Editing an antibody Fv against a Rothia DUF2218 domain-containing protein

Target sequence: MSDYPAPETLHHTSRAVVETSRPQRYVKQMVSHMGRKIPIEQIPGGHRLTFNRDNVFRGYADLLVDDAQDDAARLLLLAYGTDAQNLTAVERALGNHLERFGEREGLKVNFS

Starting Fv, with VH and VL each numbered sequentially: VH: QVQLVQSGAEVKKPGSSVKVSCKASGYTYTGPYIHWVRQAPGQGLEWMGWINLDDGNTQYNEKFKGRVTITADKSTSTAYMELSSLRSEDTAVYYCARSRQDGDYWGQGTTVTVSS VL: DIQMTQSPSSLSASVGDRVTITCKASQNIRQFVAWYQQKPGKAPKSLISSDGYLASGVPSRFSGSGSGTDFTLTISSLQPEDFATYFCQQDYDDYLTFGQGTKVEIK

This is the structural model for those sequences.
Amino acid sequence: MSDYPAPETLHHTSRAVVETSRPQRYVKQMVSHMGRKIPIEQIPGGHRLTFNRDNVFRGYADLLVDDAQDDAARLLLLAYGTDAQNLTAVERALGNHLERFGEREGLKVNFS
Amino acid sequence: QVQLVQSGAEVKKPGSSVKVSCKASGYTYTGPYIHWVRQAPGQGLEWMGWINLDDGNTQYNEKFKGRVTITADKSTSTAYMELSSLRSEDTAVYYCARSRQDGDYWGQGTTVTVSS
Amino acid sequence: DIQMTQSPSSLSASVGDRVTITCKASQNIRQFVAWYQQKPGKAPKSLISSDGYLASGVPSRFSGSGSGTDFTLTISSLQPEDFATYFCQQDYDDYLTFGQGTKVEIK
């Protein structure tokens, strides 16, 4: 069992919604690549990445798939940080990887 | 502190096998992968493969496929690399490494000398 | 297969010099490059991770730049302890591919 803080205790959060016909494929690519360096656990609807730097917990990312409608499939990225700077770092990690994998589809990731 | 401690130096004859261990200790926010990299005298770094400690999945450099086997014991956080059918050109320092977001941790290296 | 080509293979420089080492990828790898330092008889040490962060304990005189195919490691003011061999490494695919290395010698 992890000793990480519960995600609901983190107050610096943001989200990005990415519309794509391939949300499961991109989640698999992100988990496979980012999981080489970052602990990943399975959660309902997707995966949770745990971020740290200099041996200090920095935040989480949740990668969730919403494909209830075929023509409105989407990948939901939830970002959590222990402070605003760490939140930005999580957002950059998620955005850089998804835009890399979705380059041919022209994916852009905007957090709010 | 995170440490990767490798087994000691080995002297081997051509045609034999060597098995090097790599034990991870200390607290760390790392991914589950352990990599094996070797360096022949005066040469650069050559990646051999990795193992995922959580599920046991492996990936090998095709150059070594068929001669290298990477295994792990998750309960002891120990990875093993076995190289078979040794040749003199396998003389090298063998390193294990474990990745983190802010840089990698490397073992101290294990010198394997293959000579007749 | 992604190839990483470093240049130069070696260089000599004086303490205080600005040193640059380049690394060229055989295909676009965006910004996914890491840099390592290795001193004689020692394991490699991370300098700059593929996420763009200086590794723990690495002095700020080290910096990385570039994207796409062309990458540069810069040492802004060379110190005597920077005598070492430097490697780039791509972190774009599932393989780890290292450059051939650049040996930095202090005059």
């Amino acid at each position: 069992m992890s000793d990480y803080p519960a995600p609901e205790t983190l107050h610096h959060t943001s989200r990005a919604v990415v519309e794509t016909s391939r949300p499961q494929r991109y989640v698999k690519q992100m988990v496979s690549h980012m999981g080489r360096k970052i602990p990943i656990e399975q959660i309902p609807g997707g995966h949770r990445l745990t971020f740290n730097r200099d041996n200090v917990f920095r935040g989480y990312a949740d990668l969730l798939v919403d494909d209830a409608q075929d023509d409105a499939a989407r990948l939901l990225l939830l970002a959590y940080g222990t402070d605003a700077q760490n939140l930005t770092a999580v957002e950059r990690a998620l955005g850089n990887h998804l835009e890399r994998f979705g380059e041919r589809e022209g994916l852009k990731v905007n957090f709010s | 502190q995170v440490q990767l401690v490798q087994s000691g130096a080995e002297v081997k004859k051509p045609g034999s096998s060597v098995k090097v261990s790599c034990k991870a200790s200390g607290y760390t926010y790392t991914g589950p992968y352990i990599h094996w990299v070797r360096q022949a005298p005066g040469q650069g770094l050559e990646w051999m493969g990795w193992i995922n400690l959580d599920d046991g999945n492996t990936q090998y450099n095709e150059k070594f496929k068929g001669r290298v086997t990477i295994t792990a014991d998750k309960s002891t956080s120990t990875a093993y690399m076995e190289l078979s059918s040794l040749r003199s050109e396998d003389t090298a320092v063998y390193y294990c490494a474990r990745s983190r977001q802010d840089g990698d941790y490397w073992g101290q290296g294990t010198t394997v000398t293959v000579s007749s | 297969d992604i190839q990483m080509t470093q240049s130069p293979s070696s260089l000599s420089a004086s303490v205080g010099d600005r040193v640059t080492i380049t690394c060229k990828a055989s295909q676009n790898i965006r910004q996914f490059v890491a840099w390592y330092q290795q001193k004689p008889g020692k394991a490699p040490k991370s300098l700059i991770s593929s996420d763009g962060y200086l590794a723990s304990g690495v002095p700020s005189r080290f910096s990385g730049s570039g994207s796409g195919t062309d990458f540069t490691l810069t040492i802004s003011s060379l110190q005597p302890e920077d005598f070492a061999t430097y490697f780039c490494q791509q972190d774009y695919d599932d393989y780890l591919t290292f450059g051939q290395g650049t040996k930095v010698e202090i005059k």

All structures and effects described here were predicted from a structural model, and none was verified by measurement.

Step 1. Methionine was put in place of VH Gln101 in CDR-H3, which hydrogen bonded to the backbone of target Asn52. The edit was predicted to be deleterious, and the starting design remained the running best. The model could not place the variant reliably. Methionine may have surrendered the polar bond without fitting well enough to compensate.

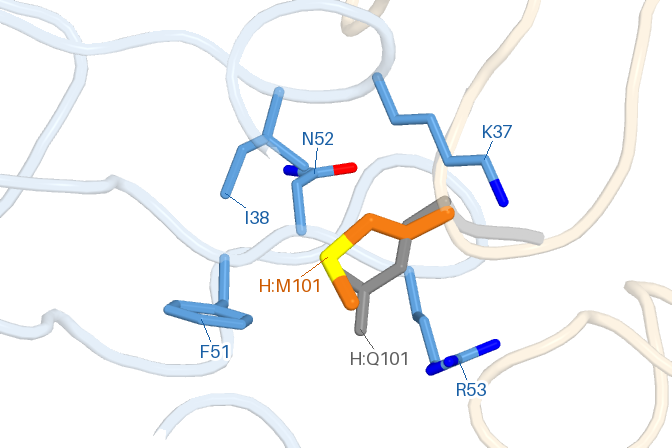
Methionine in place of VH Gln101 near target Ile38, Phe51, Asn52 and Arg53, with the old side chain gray, the new one orange and target residues blue. Only one of the repeated predictions is pictured each time, with dashes for its possible hydrogen bonds; a bond that most other predictions lack is treated as absent in the text.

Step 2. Leucine in place of VH Gln101, the partner of target Asn52, came with glutamate in place of VL Asp91 in CDR-L3. The aspartate had a backbone hydrogen bond to target His33 and salt bridges to Arg36 and Lys37. The pair was expected to enhance affinity and became the running best. VH Leu101 nestled against target Ile38, Phe51 and Arg53, with a backbone hydrogen bond to Arg53. VL Glu91 kept the links to His33 and Lys37, but not Arg36. Elsewhere, VL Asp51 gained a salt bridge to target Arg53, and VH Arg100 lost its hydrogen bond to target Asn55. Branched leucine may suit this hydrophobic patch better than flexible methionine, although neither edit could be credited alone.

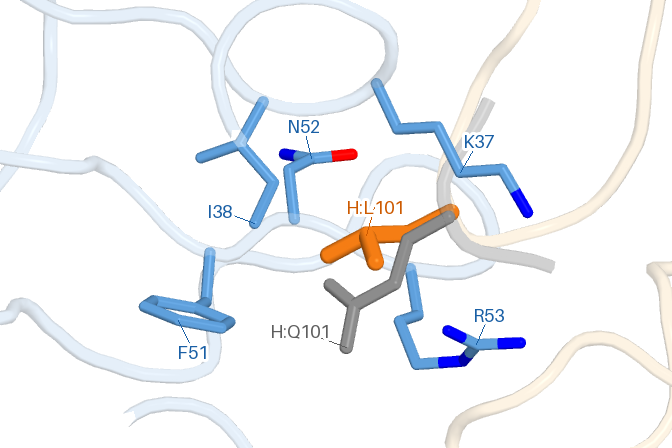
Leucine in place of VH Gln101, with target Lys37, Ile38, Phe51, Asn52 and Arg53.

Step 3. Arginine went in place of VH Asp102 in CDR-H3. The aspartate lay against target Arg53 and hydrogen bonded to the backbone of Asp54, despite sharing that residue's charge. The variant was expected to be a much weaker binder than the running best, and no dependable binding mode emerged. The backbone bond may have mattered more than relieving the repulsion, and target Arg53 could have repelled the new charge.

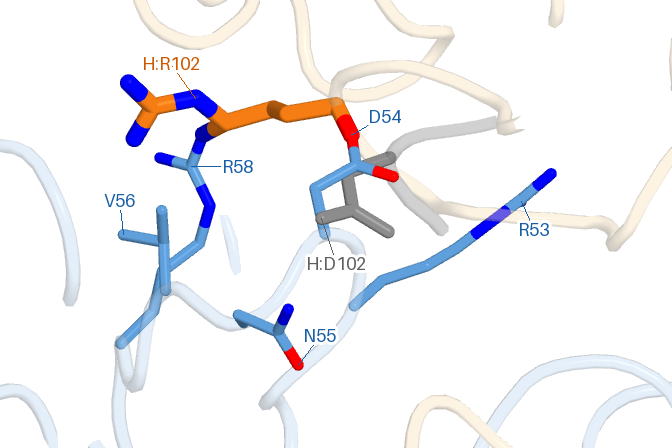
Arginine in place of VH Asp102, with target Arg53, Asp54, Asn55 and Arg58.

Step 4. Leucine was tried in place of VL Asp94, a CDR-L3 residue salt-bridged to target Arg36. This was predicted to be strongly deleterious, with the position of the Fv left uncertain. Since VL position 91 no longer paired with Arg36, removing this acid plausibly left the arginine without a countercharge.

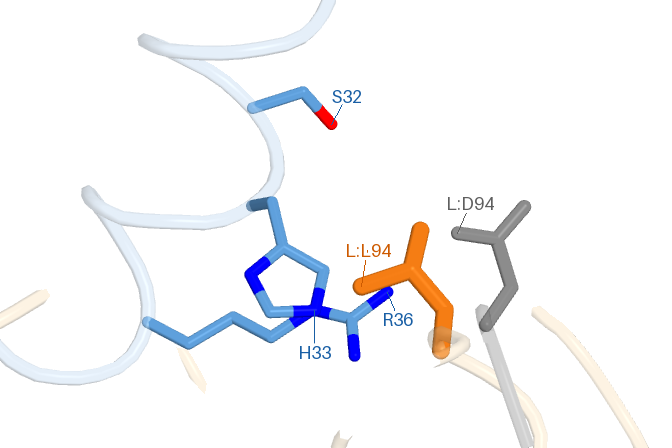
Leucine in place of VL Asp94, overlaid on the earlier design's pose, with target Ser32, His33 and Arg36.

Step 5. Lysine was put in place of VL Arg30 in CDR-L1, which rested against target Arg100 and formed a salt bridge with Glu103. The edit was expected to reduce affinity sharply. Lysine made the same contacts, so they did not explain the result. Arginine's flat guanidinium group may stack and hydrogen bond along this helix in ways an amine cannot.

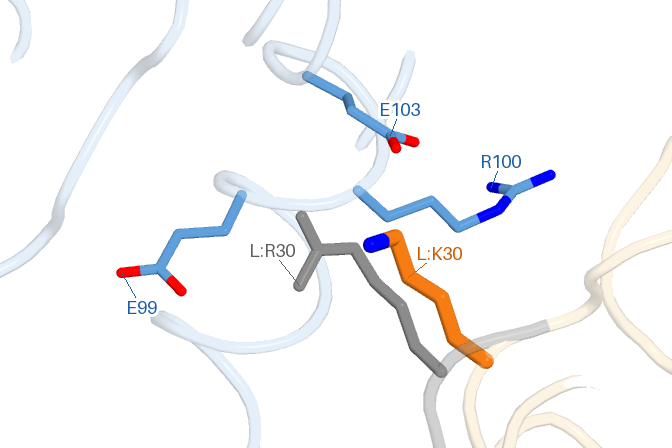
Lysine in place of VL Arg30, with target Glu99, Arg100 and Glu103.

Step 6. Proline went in place of VH Asp102, the residue touching target Arg53 and bonded to the Asp54 backbone. A much weaker binder was expected, and the model found no trustworthy arrangement of the complex. Like arginine, proline lacks the short, hydrogen-bond-accepting side chain, and its ring may also have distorted CDR-H3.

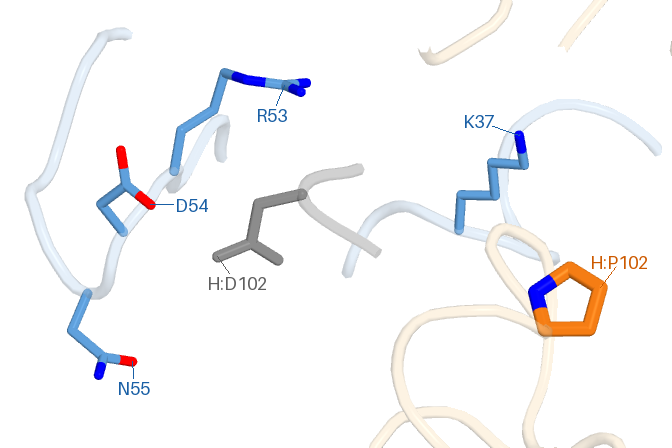
Proline in place of VH Asp102, overlaid on the earlier design's pose, with target Arg53, Asp54 and Asn55.

Step 7. Tyrosine in place of VH Asp102, beside target Arg53 and Asp54, was combined with asparagine in place of VL Phe32. That CDR-L1 ring lay across target Asn96, His97 and Arg100. Together the edits were predicted to be highly deleterious. No reliable complex was obtained. Losing either the aspartate's bond or the aromatic cover on the helix could have been responsible.

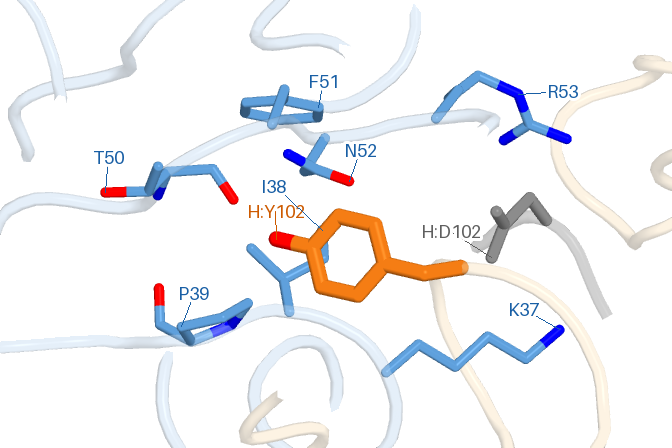
Tyrosine in place of VH Asp102, overlaid on the earlier design's pose, with target Ile38, Phe51, Asn52 and Arg53.

Step 8. Valine was tried in place of VH Tyr33 in CDR-H1, whose ring covered target Gly35 and Arg36. The edit was expected to reduce affinity greatly, and the model did not settle on a binding mode. Glycine leaves the helix backbone exposed to a flat ring, and valine was probably too short to reach it.

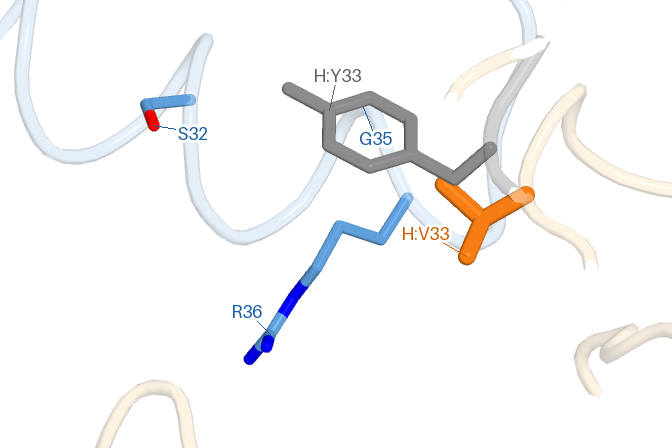
Valine in place of VH Tyr33, with target Ser32, Gly35 and Arg36.

Step 9. Arginine went in place of VL Ser50 in CDR-L2, which only grazed target Lys37. This was predicted to be severely deleterious. The variant could not be placed with confidence, perhaps because a long cation crowded and repelled the lysine.

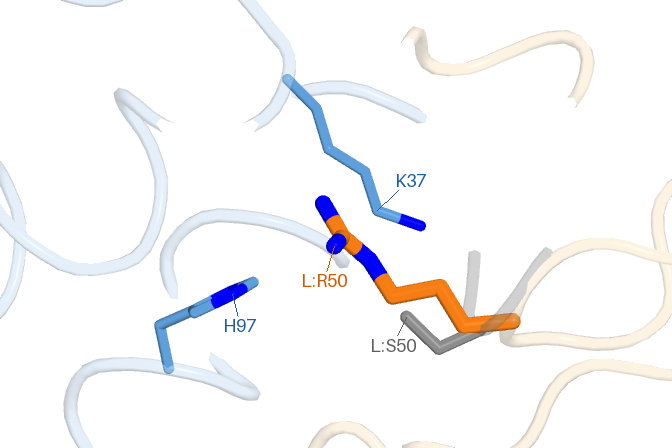
Arginine in place of VL Ser50, with target Lys37 and His97.

Step 10. Threonine was put in place of VH Gly31 in CDR-H1, which lightly brushed target Gly35, Arg36, Ile38 and Pro39. The variant was expected to be a much stronger binder and became the running best. Threonine fitted against the whole stretch from Gly35 to Pro39 and hydrogen bonded to the Arg36 backbone. VH Arg100 regained its bond to target Asn55, while VL Asp93 lost a backbone bond to Arg36. The small side chain probably filled a gap where the helix turns into a loop, with its hydroxyl satisfying an exposed backbone group.

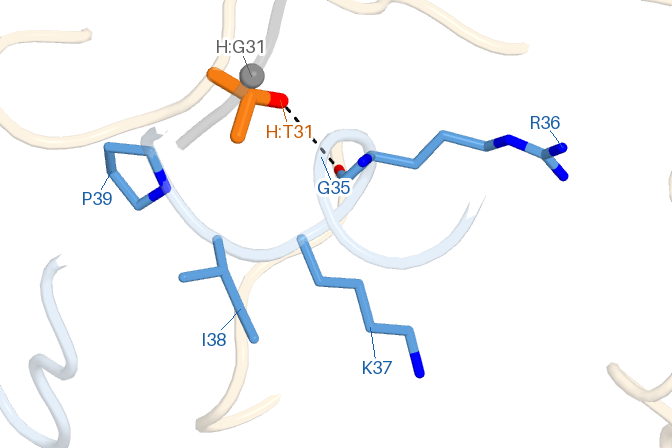
Threonine in place of VH Gly31, with target Gly35, Arg36, Lys37, Ile38 and Pro39.

Step 11. Histidine was tried in place of VH Arg100, the CDR-H3 residue hydrogen bonded to target Asn55. A large reduction in affinity was expected. Histidine merely skimmed target Lys37. VH Leu101 stopped resting on target Arg53, and hydrogen bonds from VL Ser50 to Lys37 and from the VL Leu54 backbone to Arg53 disappeared. The shorter side chain may have unsettled the surrounding loops as well as missing Asn55.

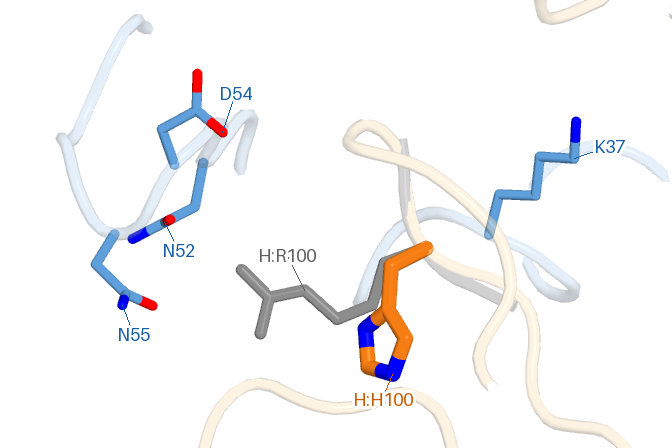
Histidine in place of VH Arg100, with target Lys37, Asn52, Asp54 and Asn55.

Step 12. Tryptophan in place of VH Leu101 came with asparagine in place of VL Glu91. The leucine contacted target Ile38, Phe51 and Arg53, and the glutamate bonded to target His33 and Lys37. The pair was predicted to be strongly deleterious. Tryptophan still touched Ile38 and Phe51, reached Arg58 and Ala89, and made a backbone bond with Lys37, but lost Arg53. Asparagine kept the His33 backbone bond without the Lys37 salt bridge. Excess bulk, the missing charge or both could have been the cause.

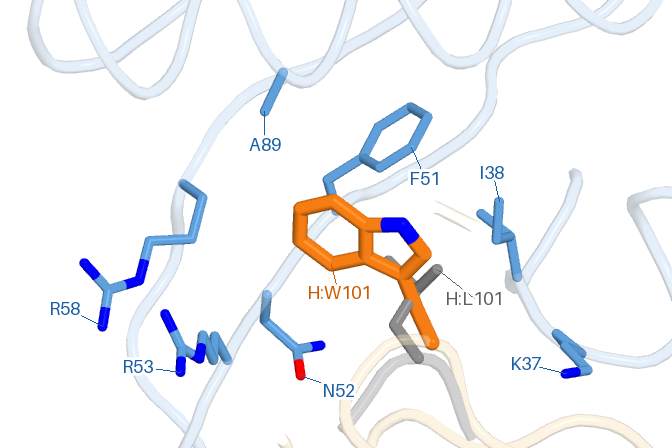
Tryptophan in place of VH Leu101, with target Ile38, Phe51, Arg53, Arg58 and Ala89.

Step 13. Glutamine went in place of VH Ser99 in CDR-H3, which leaned on target Lys37. The edit was predicted to be neutral and was not kept. Glutamine touched the same lysine without adding a bond. VH Arg100 lost its link to target Asn55, suggesting that this bond alone did not explain step 11.

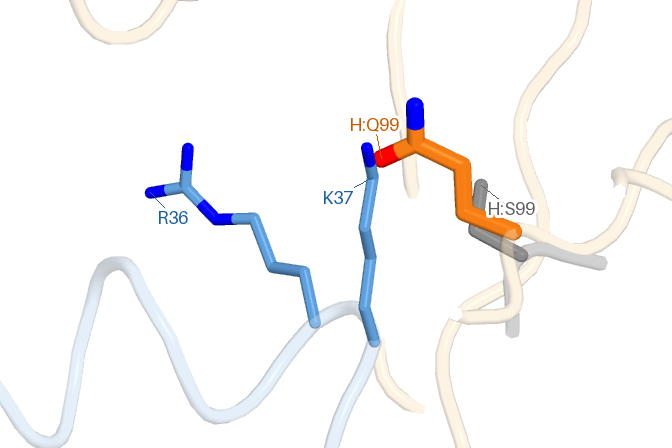
Glutamine in place of VH Ser99, with target Arg36 and Lys37.

Step 14. Phenylalanine was put in place of VL Asp51 in CDR-L2, the salt-bridge partner of target Arg53. Affinity was expected to stay about the same, so the running best stood. The ring sat among target Lys37, Ile38, Ala93 and His97, and VH Asp104 gained a salt bridge to Lys37. However, VH Leu101 lost its contacts with Arg53, and VL Ser50 its bond to Lys37. The gains and losses appeared to cancel.

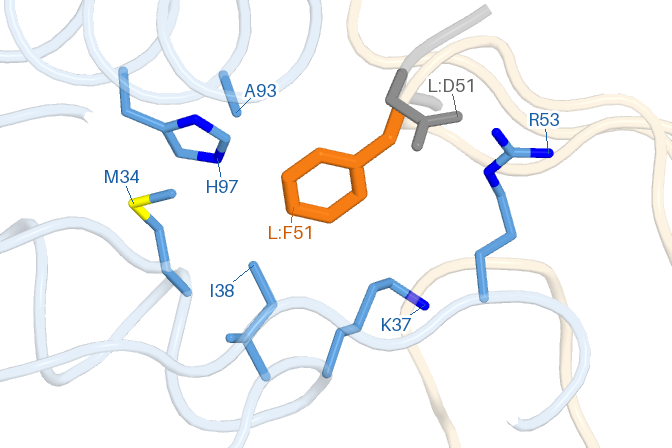
Phenylalanine in place of VL Asp51, with target Lys37, Ile38, Arg53, Ala93 and His97.

Step 15. Proline was tried in place of VL Tyr95, a CDR-L3 residue with no persistent target contact. The edit was predicted to be beneficial and was kept. Proline also stayed clear of the target, but VL Asp93 gained a salt bridge to target Arg100, while VH Leu101 no longer lay against Arg53. The effect was presumably indirect, with proline holding CDR-L3 in a favorable shape.

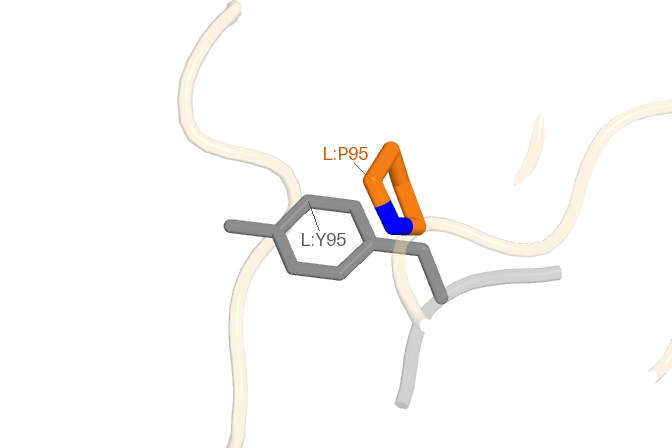
Proline in place of VL Tyr95, with no target residue near enough to be drawn.

This last design was the best overall, carrying VH Thr31 and Leu101 and VL Glu91 and Pro95. Its interface was modelled with confidence, and it was expected to be a much stronger binder than the start.

Final Fv: VH: QVQLVQSGAEVKKPGSSVKVSCKASGYTYTTPYIHWVRQAPGQGLEWMGWINLDDGNTQYNEKFKGRVTITADKSTSTAYMELSSLRSEDTAVYYCARSRLDGDYWGQGTTVTVSS VL: DIQMTQSPSSLSASVGDRVTITCKASQNIRQFVAWYQQKPGKAPKSLISSDGYLASGVPSRFSGSGSGTDFTLTISSLQPEDFATYFCQQEYDDPLTFGQGTKVEIK

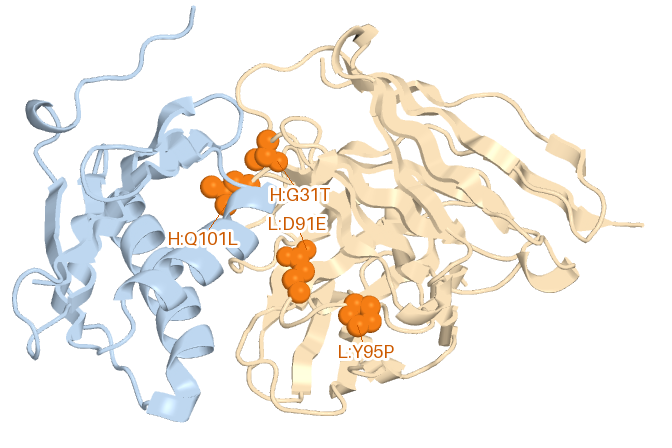
The whole final complex, with the target pale blue, the Fv pale orange and side chains that differ from the start as orange spheres.

Overall, the predictions favored close cover of target Gly35 to Pro39, with a small hydroxyl-bearing residue at VH 31 and an aromatic ring at VH 33. They also favored acids at VL 94 and 91, facing target Arg36 and Lys37. The Ile38 and Phe51 patch seemed to suit a medium, branched hydrophobe at VH 101, though leucine was never tested alone. Target Arg53 to Asn55 was best served by aspartate at VH 102 and arginine at VH 100.

On the target helix spanning Asn96 to Glu103, the preferred arrangement was arginine at VL 30, a ring at VL 32 (changed only in a paired edit) and an acid at VL 93, apparently helped by proline at VL 95. VH 99 and VL 51 each tolerated the alternative tried. The predictions argued against putting a bulky cation beside target Lys37, removing the acids at VH 102 or VL 94, shrinking VH Tyr33, or assuming that lysine or histidine could stand in for arginine.